Biochemist: What is the target?

Structural biologist: HypA, a hydrogenase maturation factor from an Archaeoglobi archaeon. The site is a mostly helical face that includes the N-terminus, bordered by loops and a short stretch of strand.

Biochemist: Here are the sequences, with each antibody chain numbered sequentially.

Target: MHEYSVAYQIYETLKNVISEREDVKRVRKVSLEIGELTMINPEQLEFCFRAIISDDELMSSAELEIEMKKAEVECGRCGRIDEPIMGIFICPKCGGTLKISGGRDLIIKSVDLEVES

Starting antibody Fv: VH: QVQLQQSGAELSKPGASVKMSCKASGYTSRAALMHWIKQRPGQGLEWIGYIFSNIILYEYNQNFKDKATLTADKSSSTAYMELSSLTSEDSAVYYCARGPIYLDYWGQGTTLTVSS VL: DIQLTQSPSSLAVSAGDNVTMSCKSSQSLLLQFFNRNYLAWYQQKPGQSPKLLIYWASTRNSGVPDRFTGSGSGTDFTLTISRVQVEDLAIYYCHQFLSGGTFGGGTKLEIK

Backbone model:
Amino acid sequence: MHEYSVAYQIYETLKNVISEREDVKRVRKVSLEIGELTMINPEQLEFCFRAIISDDELMSSAELEIEMKKAEVECGRCGRIDEPIMGIFICPKCGGTLKISGGRDLIIKSVDLEVES
Amino acid sequence: QVQLQQSGAELSKPGASVKMSCKASGYTSRAALMHWIKQRPGQGLEWIGYIFSNIILYEYNQNFKDKATLTADKSSSTAYMELSSLTSEDSAVYYCARGPIYLDYWGQGTTLTVSS
Amino acid sequence: DIQLTQSPSSLAVSAGDNVTMSCKSSQSLLLQFFNRNYLAWYQQKPGQSPKLLIYWASTRNSGVPDRFTGSGSGTDFTLTISRVQVEDLAIYYCHQFLSGGTFGGGTKLEIK
């Protein structure tokens, strides 16, 4: 399951960052930005992530927040294209080649921690 | 150091079922997947599926979804695999292996012989 | 479904030789946003269980000698063994862990 492998990598990244601190009581929220061209199903990702963190003492109650980000699409002749692309990377206005930028990243935007005083 | 101890060799008849076990011990506090792998004599490794020990998260190789049933008992740190409707094609060594995604710990294998 | 093709299926060399074996995937194993290749290499000595050698295509597992080197990206991967020793007699498998899990057919290494 592709989403499982992605969810595990997110979890490992968080554990590595958190393990450098001794004052973390729990993780409250993890915020992600996920590009649409990653082809990641956010509901499936959350399901996998919740399974992985269920036994982790610091993360088991963490909320996962996912924002999906669109790719930027341009035609060399027509400029920015805001219309949906139906799996064909040909300009709907002129039939020319489209340039696609962004939308391929997964970013851990923020991690909200409860720390001990 | 995680150790995986699998149940002993099995001799079965065609059409029967068999259930084998894989017990994890040692450094086992973290949630991880338990994978099952088939290896026929003189053949390569064939992935059967995995199960998460403390939540119903699982995935099967489509070739095994009507053959194998994976279960787990968190309280005993034991994973199980049941093989049904046995044929001679099921004669193999079966490994359990543990890891979050890549398989860093392996059991010793359970040999199943299905008499023709 | 991701297919892995290993070559050669077998080879025999003398102790001290360098050997190279290939694993090709039907789909890219590179997740660009993590810059990680979801490929591992395992060693199975006669009568033993497989043992993890390399993960993330090129990271040696703890205790693995540095004469074992994993390389490659995307669809083409290589395991290289420098100065092969008699104890390296084994079958070597590649394994993808991007989706489910698929093993290659293995490369059998024999020492003359």

Structural biologist: Every structure and binding effect here is computed, and none is measured. I label antibody residues heavy or light; the rest are the target's. The best design so far is the template.

Biochemist: Where does a candidate with leucine in place of heavy Ile101 land relative to the template?

Structural biologist: Above it in the predictions, so it becomes the template. This CDR-H3 residue trades contact with target Tyr4 for Ser5 while keeping Tyr8, and light Ser99 reaches target Met1. Moving the branch away from the backbone probably suits the helix surface.

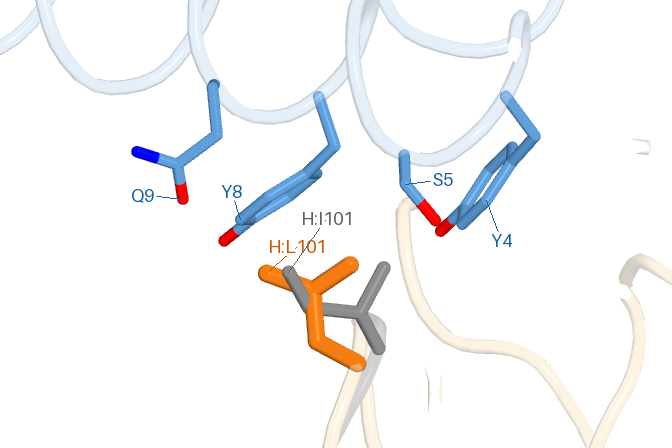
Leucine in place of heavy Ile101 beside target Tyr4, Ser5, Tyr8 and Gln9, with the old side chain gray, the new orange and target residues blue. Each close-up shows one of several predicted models, with close polar atoms joined by dashes; the description keeps to bonds found in a majority of the models.

Biochemist: What do tyrosine in place of light Leu31 and lysine in place of light Gly100 do to affinity?

Structural biologist: They lower predicted affinity sharply. The tyrosine presses against target His2 and Val6, where leucine only grazed Val6, and the lysine adds little. Heavy-chain contacts with target Tyr4, Phe47 and Ile52 disappear, so the extra bulk may shift the antibody.

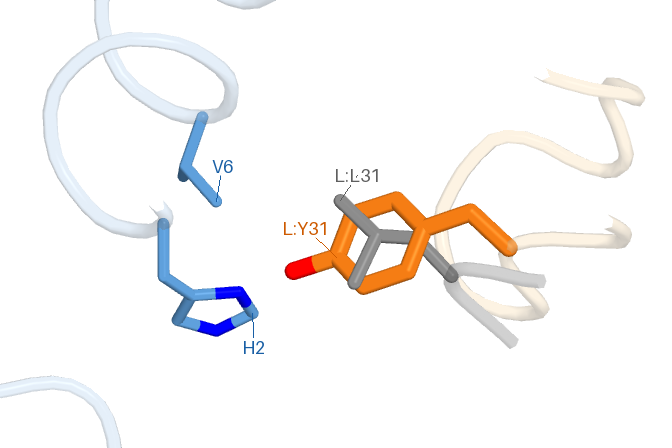
Tyrosine in place of light Leu31, with target His2 and Val6.

Biochemist: Does phenylalanine in place of heavy Asn54 improve complementarity?

Structural biologist: No, predicted binding worsens. The CDR-H2 asparagine only brushes target Ala51 and Ser54. The ring lies against Asp55, probably a poor partner given its charge, and heavy Phe52 loses target Ile52.

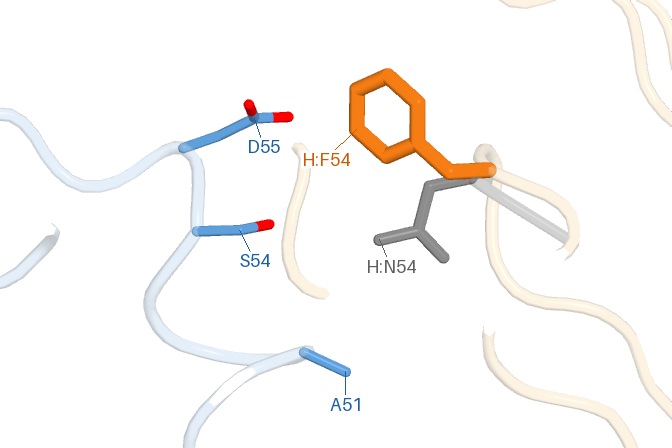
Phenylalanine in place of heavy Asn54, with target Ala51, Ser54 and Asp55.

Biochemist: Does the candidate with tyrosine in place of light Phe34 and phenylalanine in place of light Leu98 enhance binding?

Structural biologist: No, it reduces modelled binding. Light Tyr34 keeps target Gln9 but loses Val6, while light Phe98 adds a backbone hydrogen bond to His2. The hydroxyl may suit a greasy patch poorly, though either mutation could be responsible.

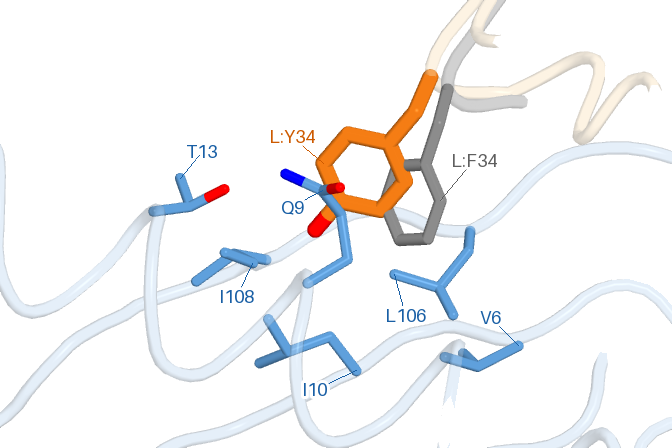
Tyrosine in place of light Phe34, with target Val6, Gln9, Ile10, Thr13 and Leu106.

Biochemist: In which direction do glutamine in place of heavy Asn54 and serine in place of light Tyr38 push binding?

Structural biologist: Downward, by prediction. Glutamine gains a hydrogen bond to target Asp55, but serine appears too short to replace the ring resting against Ser5. That loss may outweigh the new bond.

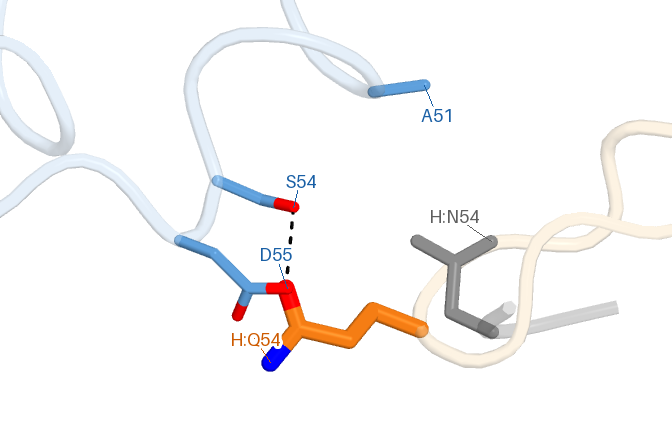
Glutamine in place of heavy Asn54, with target Ala51, Ser54 and Asp55.

Biochemist: True or false: tryptophan in place of light Phe33, with tyrosine in place of light Leu98, strengthens binding.

Structural biologist: True, predicted binding improves, and both enter the template. In CDR-L1, tryptophan gives up target Val6, keeps Thr38, Ile40, Asp105 and Leu106, and hydrogen-bonds to the Arg104 backbone, which a phenyl ring cannot do. In CDR-L3, tyrosine adds a backbone bond to target His2. Neither can take sole credit.

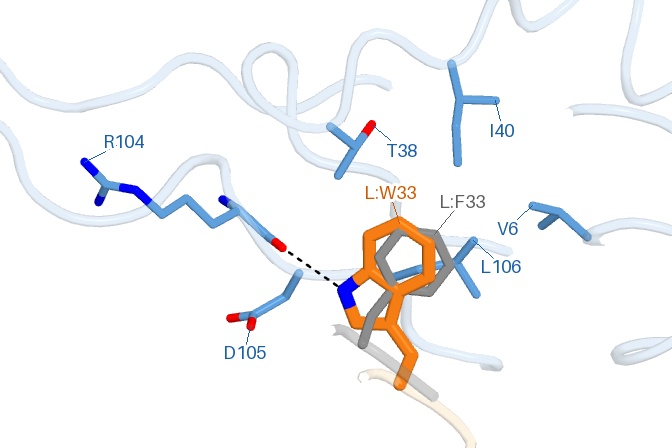
Tryptophan in place of light Phe33, with target Val6, Thr38, Ile40, Arg104, Asp105 and Leu106.

Biochemist: Where does a candidate with alanine in place of light Phe34 and glycine in place of light Ser99 land?

Structural biologist: Below the template, as modelled. Alanine loses target Ile10 and Leu106, and glycine loses the hydrogen bond to the His2 backbone. Light Trp33 leaves target Thr38, Ile40 and Arg104 for Gln9 and Ile10, apparently sliding into the vacancy.

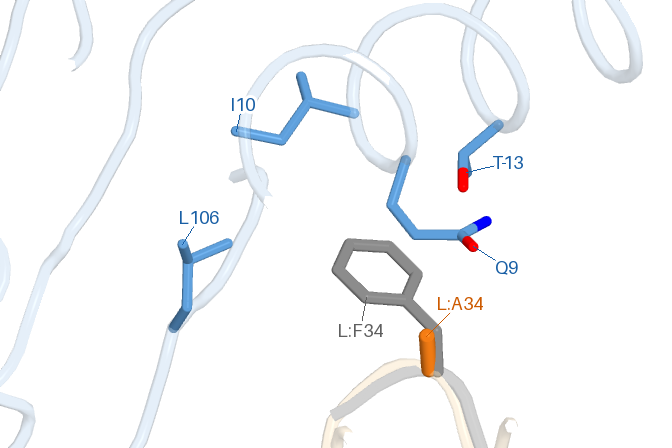
Alanine in place of light Phe34, with target Gln9, Ile10, Thr13 and Leu106.

Biochemist: What do methionine in place of heavy Ile56 and serine in place of light Phe34 do to affinity?

Structural biologist: They lower computed affinity. Methionine only skims target Phe47, which isoleucine sat against. Serine, like alanine, holds just Gln9, and light Trp33 again abandons target Thr38 and Ile40.

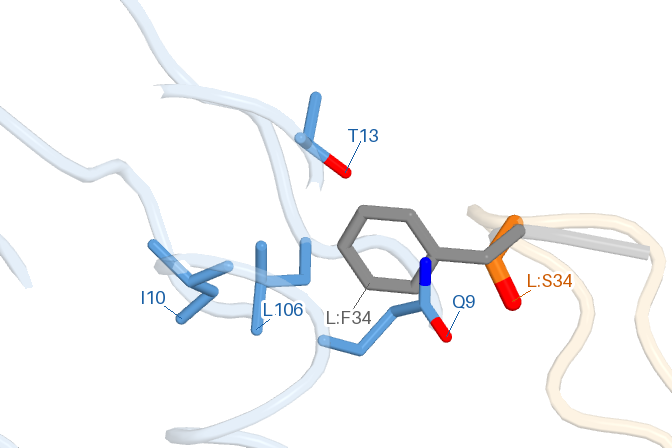
Serine in place of light Phe34, with target Gln9, Ile10, Thr13 and Leu106.

Biochemist: Does histidine in place of light Phe34 improve the fit?

Structural biologist: No, predicted binding is far worse. Histidine hydrogen-bonds to target Gln9 and Thr13 but loses Ile10 and Leu106, and light Trp33 shifts again. As a lone mutation, it is the clearest hint that this position needs a nonpolar ring, which may also brace its neighbour.

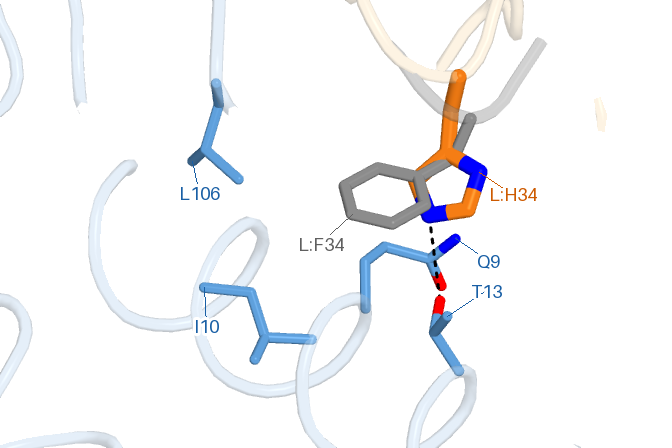
Histidine in place of light Phe34, with target Gln9, Ile10, Thr13 and Leu106.

Biochemist: Do asparagine in place of heavy Ala31 and phenylalanine in place of light Ser99 enhance binding?

Structural biologist: No, they greatly reduce modelled binding. Asparagine hydrogen-bonds to target Ser54 and Asp55, where alanine had no lasting contact. But phenylalanine forfeits serine's bond to the His2 backbone, and heavy Glu59 loses its snug contact with target Met1, perhaps through crowding.

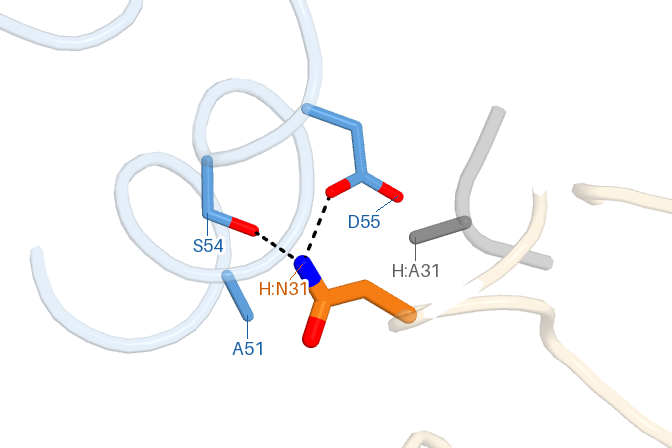
Asparagine in place of heavy Ala31, with target Ala51, Ser54 and Asp55.

Biochemist: Which way do glycine in place of heavy Ile56 and glutamate in place of light Leu31 push binding?

Structural biologist: Downward in the predictions. Glycine gives up target Phe47, glutamate gives up Val6 and Gln9, and heavy Leu57 loses target Phe47 and Ala51. Stripping nonpolar contact from both chains is the likely cost.

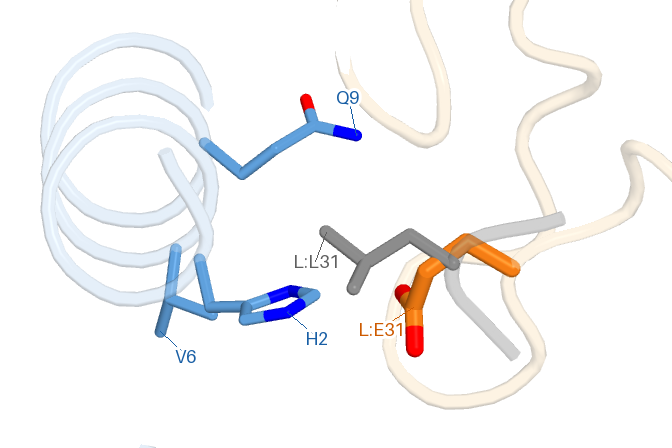
Glutamate in place of light Leu31, with target His2, Val6 and Gln9.

Biochemist: True or false: proline in place of heavy Ala31, with methionine in place of heavy Phe52, strengthens binding.

Structural biologist: True, computed binding improves, and this is the new template. Proline gives that idle CDR-H1 position contacts with target Tyr11 and Ile52. Methionine keeps Ala51 and also reaches Ile52. A compact ring and a flexible chain plausibly cover this hydrophobic patch together, though their contributions cannot be separated.

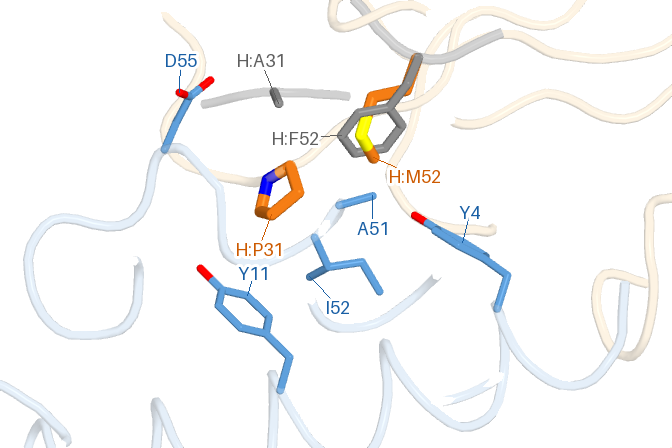
Proline and methionine in place of heavy Ala31 and Phe52, with target Tyr4, Tyr11, Ala51, Ile52 and Asp55.

Biochemist: Where does the candidate with tyrosine in place of light Phe97 land?

Structural biologist: On par in the predictions, so the template stays. Either residue bonds to target Ser5 through its backbone, and the added hydroxyl finds no target partner.

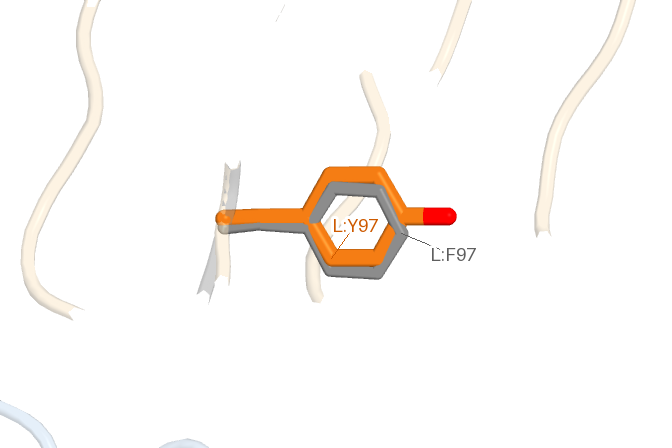
Tyrosine in place of light Phe97, with no target residue close enough to draw.

Biochemist: What do methionine in place of heavy Asn54 and histidine in place of light Ser99 do to affinity?

Structural biologist: They lower predicted affinity. Methionine makes no lasting contact, while histidine keeps the bond to the target His2 backbone and leans on Met1 instead of His2. These small changes don't clearly explain the drop.

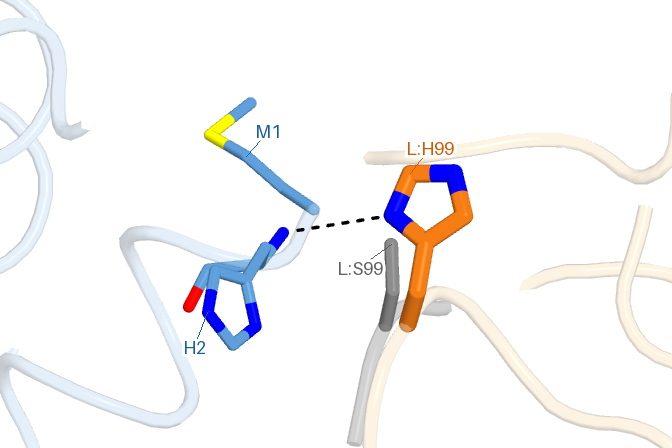
Histidine in place of light Ser99, with target Met1 and His2.

Biochemist: Does asparagine in place of light Arg36 improve complementarity?

Structural biologist: No, modelled binding is about the same, and arginine stays. The hydrogen bond to target Gln9 survives while the salt bridge to Glu12 goes, suggesting that this charge pair adds little.

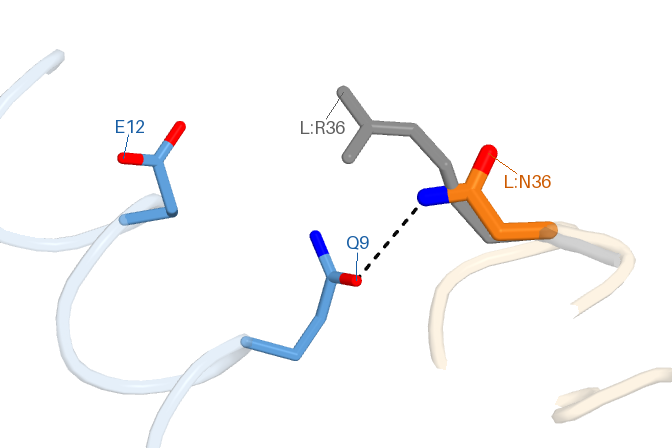
Asparagine in place of light Arg36, with target Gln9 and Glu12.

Biochemist: Which design is best overall?

Structural biologist: The one carrying heavy Pro31, Met52 and Leu101 with light Trp33 and Tyr98. Its modelled interface is confident, and it is predicted to bind far better than the start.

Final design: VH: QVQLQQSGAELSKPGASVKMSCKASGYTSRPALMHWIKQRPGQGLEWIGYIMSNIILYEYNQNFKDKATLTADKSSSTAYMELSSLTSEDSAVYYCARGPLYLDYWGQGTTLTVSS VL: DIQLTQSPSSLAVSAGDNVTMSCKSSQSLLLQWFNRNYLAWYQQKPGQSPKLLIYWASTRNSGVPDRFTGSGSGTDFTLTISRVQVEDLAIYYCHQFYSGGTFGGGTKLEIK

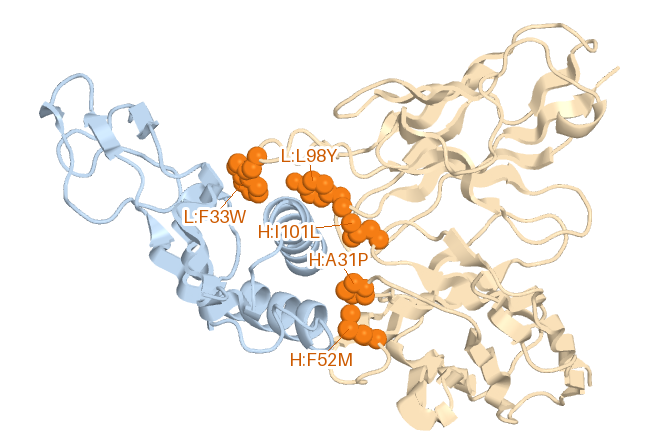
The final complex, with the target pale blue, the antibody pale orange and side chains that differ from the start as orange spheres.

Biochemist: So what does this target want from a binder?

Structural biologist: The predictions favor well-fitted nonpolar side chains on its helices. Heavy Leu101 covers target Tyr4, Ser5 and Tyr8, while heavy Pro31, Met52 and Leu57 cover Tyr11, Phe47, Ala51 and Ile52. Light Leu31 meets target Val6, light Phe34 meets Ile10 and Leu106, and light Trp33 offers a broad ring and a hydrogen-bond donor near Ile40 and Arg104.

They also favor hydrogen bonds to the target's first few residues, from heavy Glu59, light Tyr38, a small light Ser99, and the backbones of heavy Pro100 and light Phe97 and Tyr98. Light Arg36 and the ring of light Phe97 tolerate some change.

They disfavor polar or small replacements for light Phe34. Enlarging heavy Asn54 and replacing heavy Ile56 or light Leu31, Tyr38 or Ser99 also look risky, though that evidence comes mostly from paired mutations. Above all, avoid buying a hydrogen bond at the cost of hydrophobic contact.